Biochemist: Which surface of the target does the binder cover?

Structural biologist: The site is a mostly helical patch, with a short stretch of loop, on an XRE family transcriptional regulator from Corynebacterium. Every structure and outcome here is computed, and none comes from an assay.

Biochemist: The target sequence is: MKNARECNSGRFLLSLNEIDLVKRRHKISTITELEGITGITRKTWREALATREPKPAVLQALAGLGARPNRVLVADDLQQAVA

The starting antibody Fv, with heavy (HC) and light (LC) chains each numbered sequentially, is: VH: EVQLQQSGAELVRAGSSVKMSCKASGYSFIYRDMNWVKQRPGQGLEWIGYIVPYKDKTKYNEKFKGKTTLTVDKSSSTAYMQLRSLTSEDSAVYFCAREFDWTPYESFDYWGQGTTLTVSS VL: DIQMTQTTSSLSASLGDRVTISCRASQDIGIYLNWYQQKPDGTVKLLIYYASRLQSGVPSRFSGSGSGTDYSLTISNLEQEDIATYFCQQTKGDLYTFGGGTKLEIK

Modelled complex:
């Protein structure tokens, strides 16, 4: 199946596992609550969680909530957890 | 346990207004959207809009903007929907439905029992 | 605006059957697709979110599949309690729209 996808190994995605840990640590139960706490809109959070695209504003918000820099991103070829 | 208890059936005259309620319990009311859905007999479901209680912000289906007003009372954890200038087209069952905000996508995980509105001439 | 179409409005099947209910979107909605069950008494439950994720407490005989514009809800080993009307819903757009519903009856 995977044979010629060199470019995929150079792309990083948001770690849903790290985002989940941040949510539990802060007892955040909803995306709406994330908006209230971070000022990042629900639309932006939903897009980030759906696409896992690591937009700078989302990364900054996650850093402010204590996301670990070495865990907040994963390589595309190794992580496809969003269903 | 999450519950959405809606107000009782309404029989009203055409041209008047009605305000129905949805009392929430068992969860943090202010951080979950409350959606409203219309179901006419023999027809499908039609999304009316939502209200975000913590900042009192609303979003409406354009079809319903002139027809409806969504409000909340945070202290009683109650959402309200007012329908104005009633016609027979407004006769329906109206549901409130809570946002399931566990995923990146909107879904409605708990629904009220529905309020039946009958508009008479 | 995104229209959702369930072309089959009513479906009859036997206990134990495998039933598939289809839903088509007028444009690509990705995985922004939910399935709801409305029982004859009018009560509504979320079955599937994220196109294929099973809601807590929903039996594993229910499954969702599809992407792009074509989606399916499958019920394996049909049971009496599955008599209901099934609705798909998209939330990709600003206007959340439902399919017309598919009423499932047991023969």
């Amino acid at each position: 199946m995977k044979n010629a996808r060199e470019c995929n190994s150079g792309r990083f995605l948001l770690s849903l596992n790290e985002i989940d840990l941040v949510k539990r640590r802060h007892k955040i139960s909803t995306i709406t609550e994330l908006e209230g706490i971070t000022g990042i809109t629900r639309k932006t959070w939903r897009e980030a969680l759906a696409t896992r695209e690591p937009k700078p504003a989302v990364l900054q918000a996650l850093a402010g909530l204590g996301a670990r820099p070495n865990r907040v991103l994963v390589a595309d070829d190794l992580q496809q957890a969003v269903a | 346990e999450v519950q959405l208890q809606q107000s009782g059936a309404e029989l009203v005259r055409a041209g008047s207004s009605v305000k129905m309620s949805c009392k929430a319990s068992g969860y943090s009311f202010i951080y979950r959207d409350m959606n409203w859905v219309k179901q006419r007999p023999g027809q499908g479901l039609e999304w009316i809009g939502y209200i975000v209680p913590y900042k009192d912000k609303t979003k409406y289906n354009e079809k319903f903007k002139g027809k409806t007003t969504l409000t909340v009372d945070k202290s009683s954890s109650t959402a309200y929907m007012q329908l104005r200038s009633l016609t027979s087209e407004d006769s329906a069952v109206y549901f409130c439905a809570r946002e399931f905000d566990w995923t990146p996508y909107e879904s409605f995980d708990y629904w009220g029992q529905g309020t039946t509105l009958t508009v008479s001439s | 605006d995104i229209q959702m179409t369930q072309t089959t409005s009513s479906l009859s099947a036997s206990l134990g059957d495998r039933v598939t209910i289809s839903c088509r979107a007028s444009q690509d909605i990705g995985i922004y697709l939910n399935w709801y069950q409305q029982k004859p008494d009018g009560t509504v439950k979320l079955l599937i979110y994220y196109a294929s994720r099973l809601q807590s407490g929903v039996p594993s005989r229910f499954s969702g599949s599809g992407s792009g514009t074509d989606y399916s809800l499958t019920i394996s080993n049909l049971e009496q309690e599955d008599i209901a009307t099934y609705f798909c819903q998209q939330t990709k757009g600003d206007l959340y729209t439902f399919g017309g519903g598919t009423k499932l009856e047991i023969k």

Each trial is compared with the reference, the best design so far. What does the first, HC D101E/E106D, do?

Structural biologist: It underperforms in silico. These CDR-H3 edits keep the charge while lengthening one acid and shortening the other. Neither the start nor the variant docks reliably, so there are no contacts to interpret.

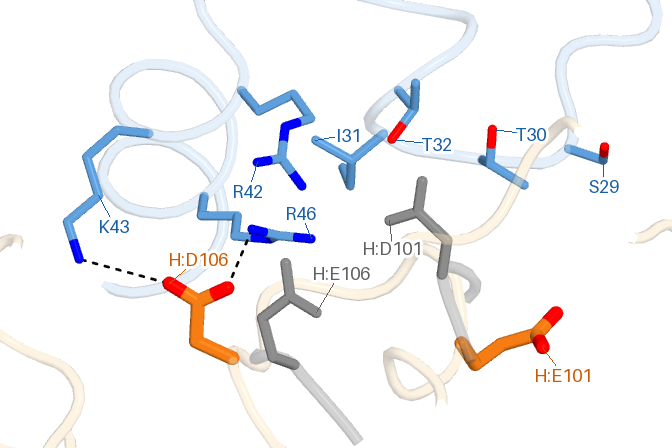
HC D101E/E106D with target T32, R42 and R46, showing old side chains in gray, new ones in orange and target residues in blue. In every panel, a dashed line is a polar contact in that particular model; the text goes by what most predictions agree on, which may be fewer bonds.

Biochemist: What about HC R32Y/E99Q?

Structural biologist: The predicted effect is negative. CDR-H1 loses a positive charge and CDR-H3 a negative one, and the binding mode stays uncertain.

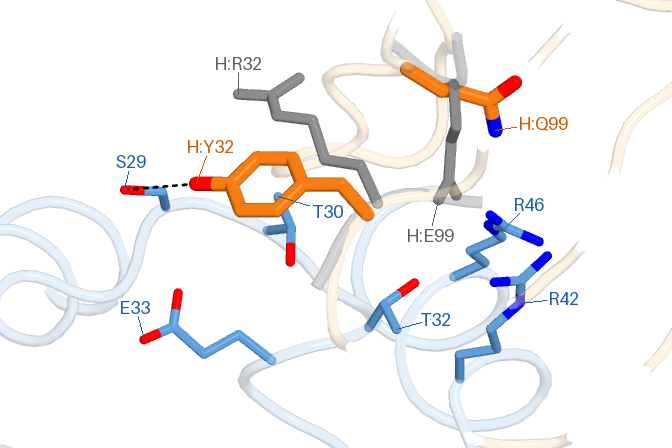
HC R32Y/E99Q with target T30, R42 and R46.

Biochemist: And HC D101I alone?

Structural biologist: Predicted binding is reduced. Isoleucine cannot make aspartate's side-chain hydrogen bonds, but without a trustworthy pose that explanation is a guess.

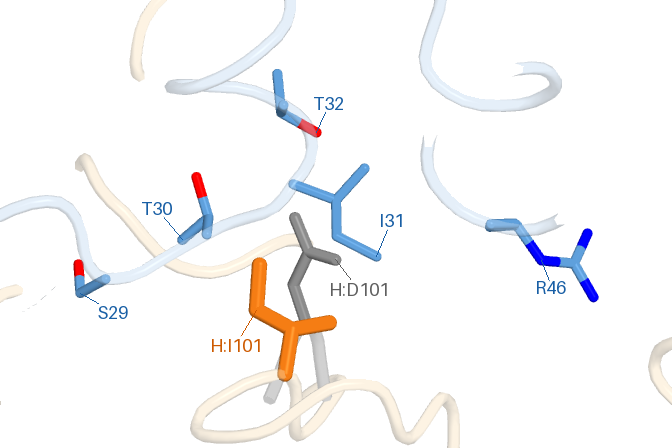
HC D101I with target T30, I31 and T32.

Biochemist: How does HC T103F fare?

Structural biologist: The calculation disfavors it. A large aromatic replaces a small polar residue in CDR-H3, and the antibody's placement remains unresolved.

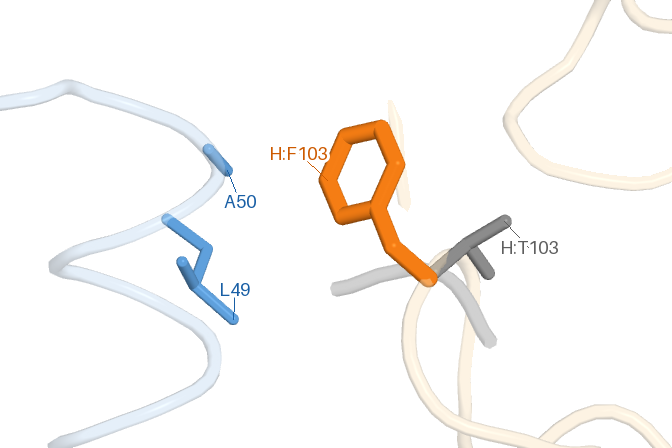
HC T103F with target L49 and A50.

Biochemist: Next is HC R32N with LC Y32L.

Structural biologist: That pair is predicted to be deleterious. It removes a charge from CDR-H1 and a ring from CDR-L1, again without a dependable interface.

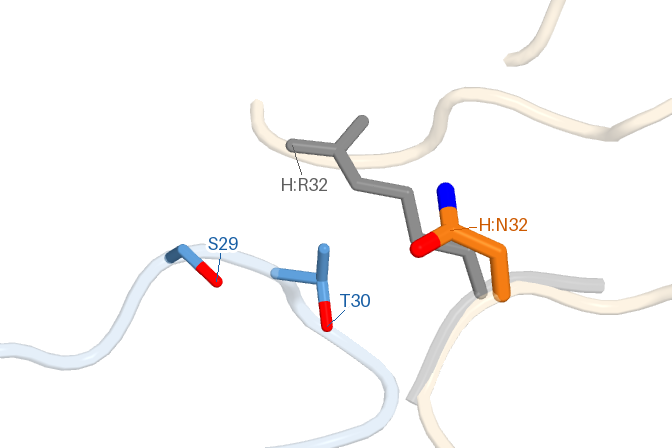
HC R32N with target S29 and T30.

Biochemist: What happens with HC Y54F/P104D?

Structural biologist: It underperforms in silico. CDR-H2 loses a hydroxyl and CDR-H3 trades a rigid proline for an acid. The pose is too uncertain to blame either.

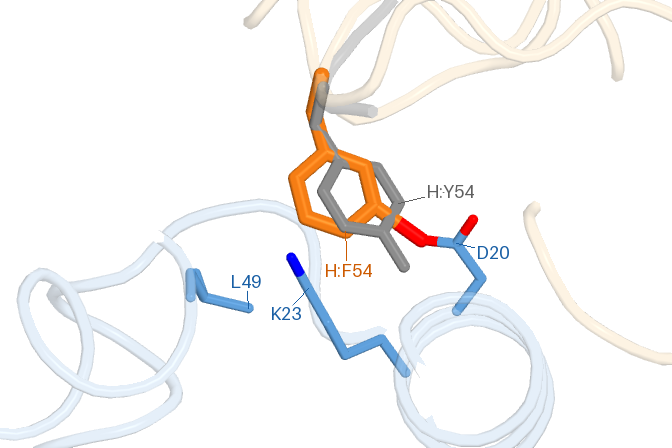
HC Y54F with target D20, K23 and L49, the old binder laid onto the new pose.

Biochemist: And HC Y54R/K55R?

Structural biologist: Predicted binding is reduced. Making CDR-H2 more basic yields no convincing pose, so the start remains the reference.

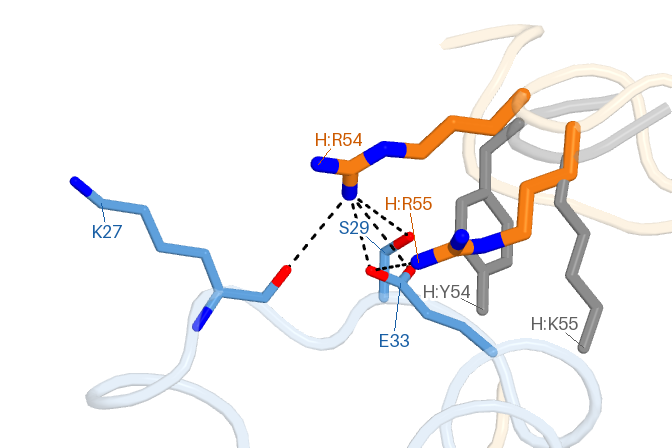
HC Y54R/K55R with target K27, S29 and E33, the old binder laid onto the new pose.

Biochemist: What about HC D33E with LC I31R?

Structural biologist: The predicted effect is positive, and this becomes the reference. A credible pose appears, with HC E33 in CDR-H1 forming a salt bridge to target R42. LC R31, in CDR-L1, makes no persistent contact. Glutamate's longer reach may help, but neither edit is tried alone.

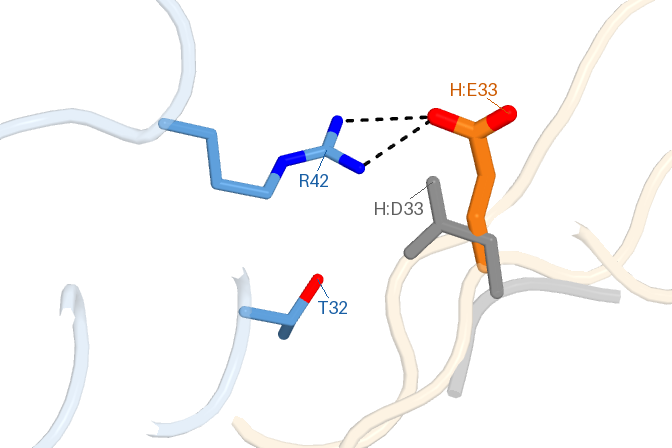
HC D33E with target T32 and R42.

Biochemist: From there, what does HC E106R do?

Structural biologist: It outperforms the reference in silico and is carried forward. HC E106, in CDR-H3, lies against target R46 and forms a salt bridge with it. The arginine still rests on R46, but puts positive charge near target R42 and R46. Arginines can stack, yet these contacts do not explain the gain.

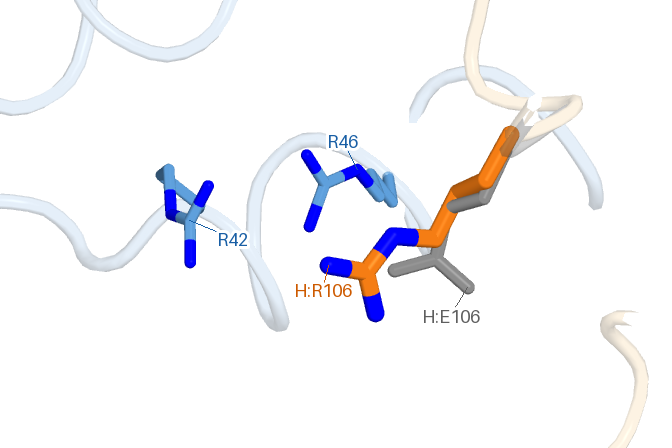
HC E106R with target R42 and R46.

Biochemist: How about HC V52L with LC Q55H?

Structural biologist: The calculation disfavors the pair. HC V52, in CDR-H2, only grazes target T32 and R42, whereas leucine presses against T32. Hydrogen bonds disappear from HC Y50 to target R42 and from HC Y54 to target E35, and HC Y31's backbone bond shifts from target T30 to T32. The extra bulk may displace these neighbors. LC position 55, in CDR-L2, has no lasting contact either way.

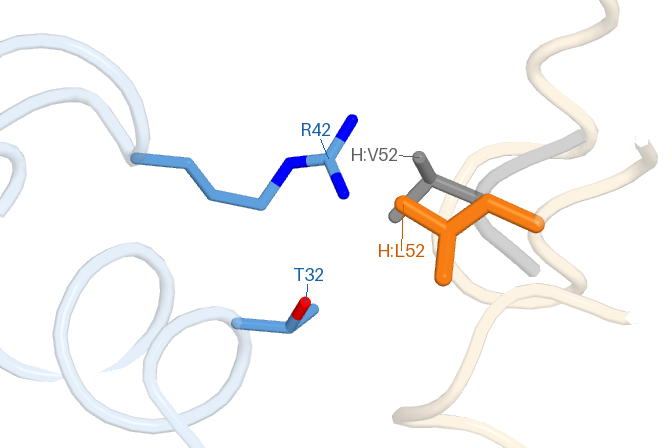
HC V52L with target T32 and R42.

Biochemist: And HC E33G/Y50H?

Structural biologist: Predicted binding is greatly reduced. Both original residues hold target R42, HC E33 by a salt bridge and HC Y50 by a hydrogen bond. Glycine has no side chain, histidine is shorter than tyrosine, and the pose becomes unreliable. That suggests holding R42 matters, though the edits cannot be separated.

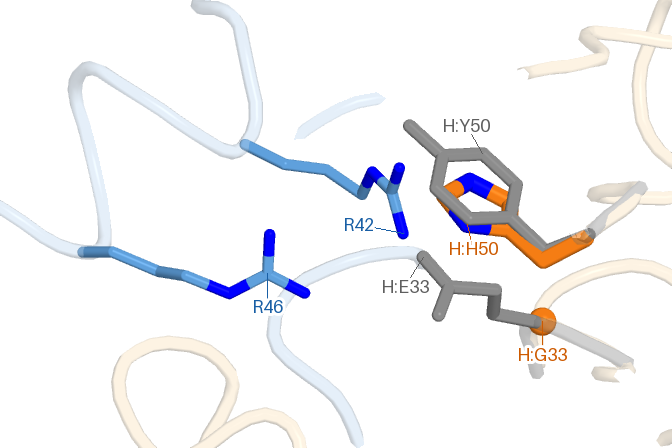
HC E33G/Y50H with target R42 and R46, the variant laid onto the earlier design's pose.

Biochemist: What comes of HC W102T with LC Q55H?

Structural biologist: It is predicted to be beneficial, and both edits join the reference. HC W102, in CDR-H3, leans on target K23 and S29 and makes a backbone hydrogen bond to K23, while threonine merely brushes S29. HC Y105 now meets target A50, and HC D101 loses its salt bridge to target R46. A smaller residue may let the loop settle differently. LC H55 still makes no stable contact, but its contribution is not isolated.

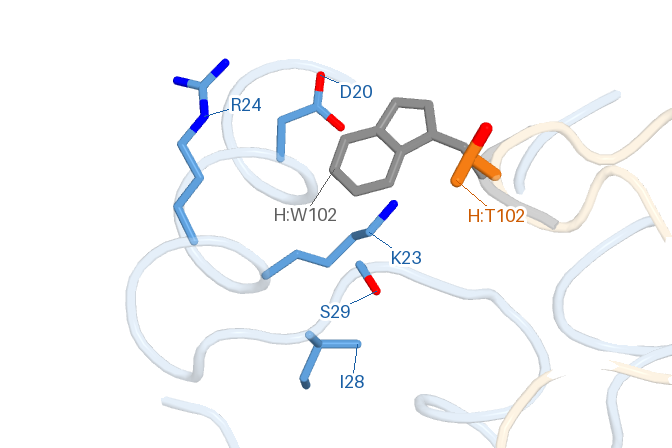
HC W102T with target K23, I28 and S29.

Biochemist: Then HC R32H/E33D?

Structural biologist: The predicted effect is strongly negative. Histidine lies against target T30 as arginine does, and aspartate keeps the bridge to target R42. However, HC Y31 leaves target T32, and HC E99 loses its bridge to R42. New contacts, from HC F100 to target S29 and T30 and from HC D101 to target R46, apparently do not compensate.

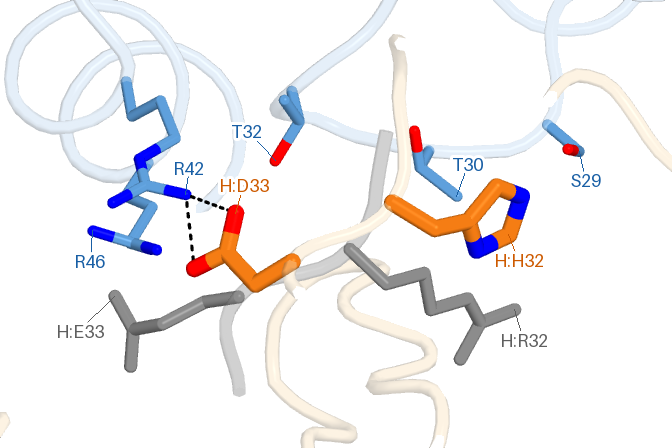
HC R32H/E33D with target T30, T32 and R42.

Biochemist: And HC E33D with LC L95V?

Structural biologist: Predicted binding is essentially unchanged, so the reference stays. Aspartate again pairs with target R42. HC E99 loses its bridges to target R42 and R46, while HC D101 picks up R46. LC position 95, in CDR-L3, makes no steady contact before or after. Since the shorter acid is tolerated here, HC R32H probably drives the previous loss, alone or in combination.

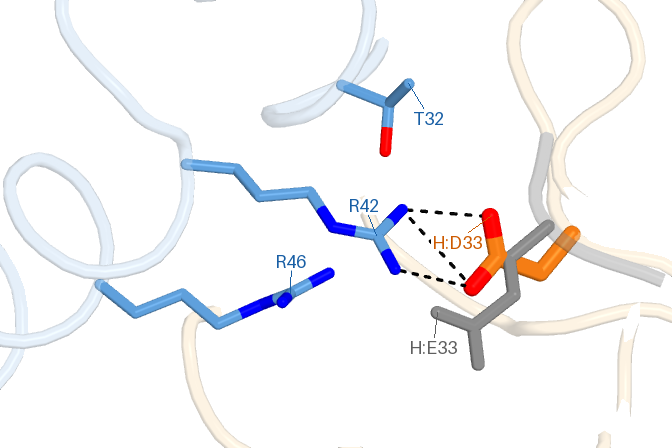
HC E33D with target T32, R42 and R46.

Biochemist: What does HC Y54R/E99V do?

Structural biologist: It underperforms badly in silico. HC Y54 lies over target T32 and G36 and hydrogen-bonds to target E35, while HC E99 pairs with target R42 and R46. After the edits, no reliable pose remains. Losing a flat ring and an acid while adding positive charge plausibly suits this site poorly, but their shares are unknown.

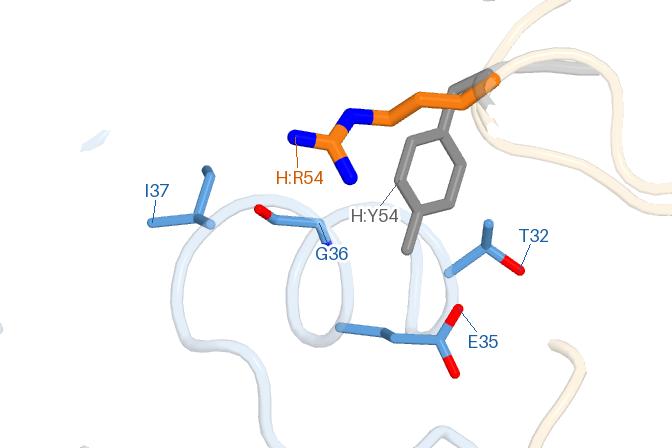
HC Y54R with target T32, E35 and G36, the variant laid onto the earlier design's pose.

Biochemist: And HC V52L with LC G30S?

Structural biologist: The predicted effect is negative. Leucine turns valine's glancing contact with target T32 and R42 into firm packing, and HC D101 gains a bridge to target R46. But HC Y31 loses its backbone bond to target T30, and HC Y54 its bond to target E35. LC position 30, in CDR-L1, has no steady contact either way. The same bonds break in both leucine trials, which suggests crowding.

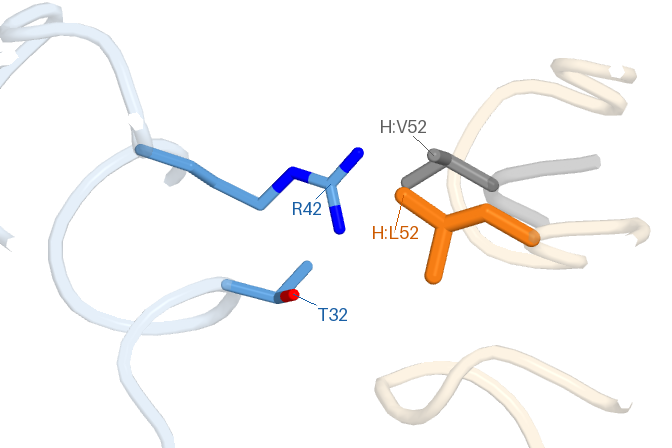
HC V52L with target T32 and R42.

Biochemist: Which design is best overall?

Structural biologist: The one carrying HC D33E/W102T/E106R and LC I31R/Q55H. Its predicted binding is much improved over the start, and its interface is confidently modelled. Its sequence is: VH: EVQLQQSGAELVRAGSSVKMSCKASGYSFIYREMNWVKQRPGQGLEWIGYIVPYKDKTKYNEKFKGKTTLTVDKSSSTAYMQLRSLTSEDSAVYFCAREFDTTPYRSFDYWGQGTTLTVSS VL: DIQMTQTTSSLSASLGDRVTISCRASQDIGRYLNWYQQKPDGTVKLLIYYASRLHSGVPSRFSGSGSGTDYSLTISNLEQEDIATYFCQQTKGDLYTFGGGTKLEIK

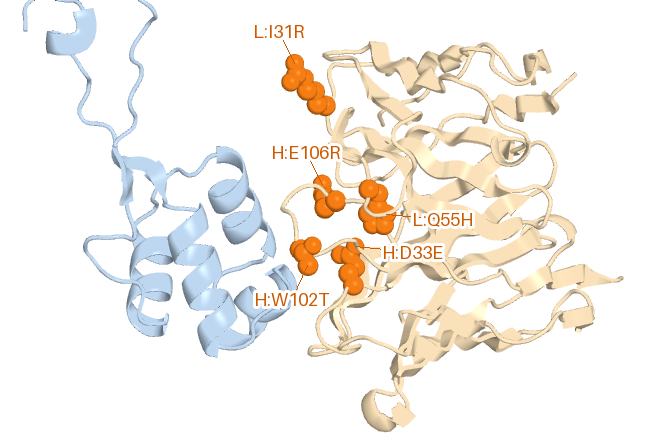
The final complex, with the target pale blue, the binder pale orange and side chains that differ from the start as orange spheres.

Biochemist: So what does this target want from a binder?

Structural biologist: The predictions favor a heavy-chain interface that meets target R42 and R46 with acids. HC 33 reaches R42, as glutamate or, in the later background, aspartate, supported by the hydrogen bond from HC Y50. HC E99 bridges both arginines, although one variant loses those bridges at no net cost.

On the neighboring helix, they favor tyrosines and polar partners. HC Y31 covers target T32 and E33, HC R32 rests on target T30, and HC D101 hydrogen-bonds to target I31 and T32. HC Y54 and K55 engage target E35. Farther along the site, HC P104 and Y105 supply rings against the nonpolar patch at target L49 and A50. HC 102 can be small, and HC 106 is favored as arginine over glutamate despite the like charge.

The calculations argue against leucine at HC 52, probably against histidine at HC 32, and against jointly stripping HC E33 and Y50, or HC Y54 and E99. Extra packing is not favored where it costs neighboring hydrogen bonds.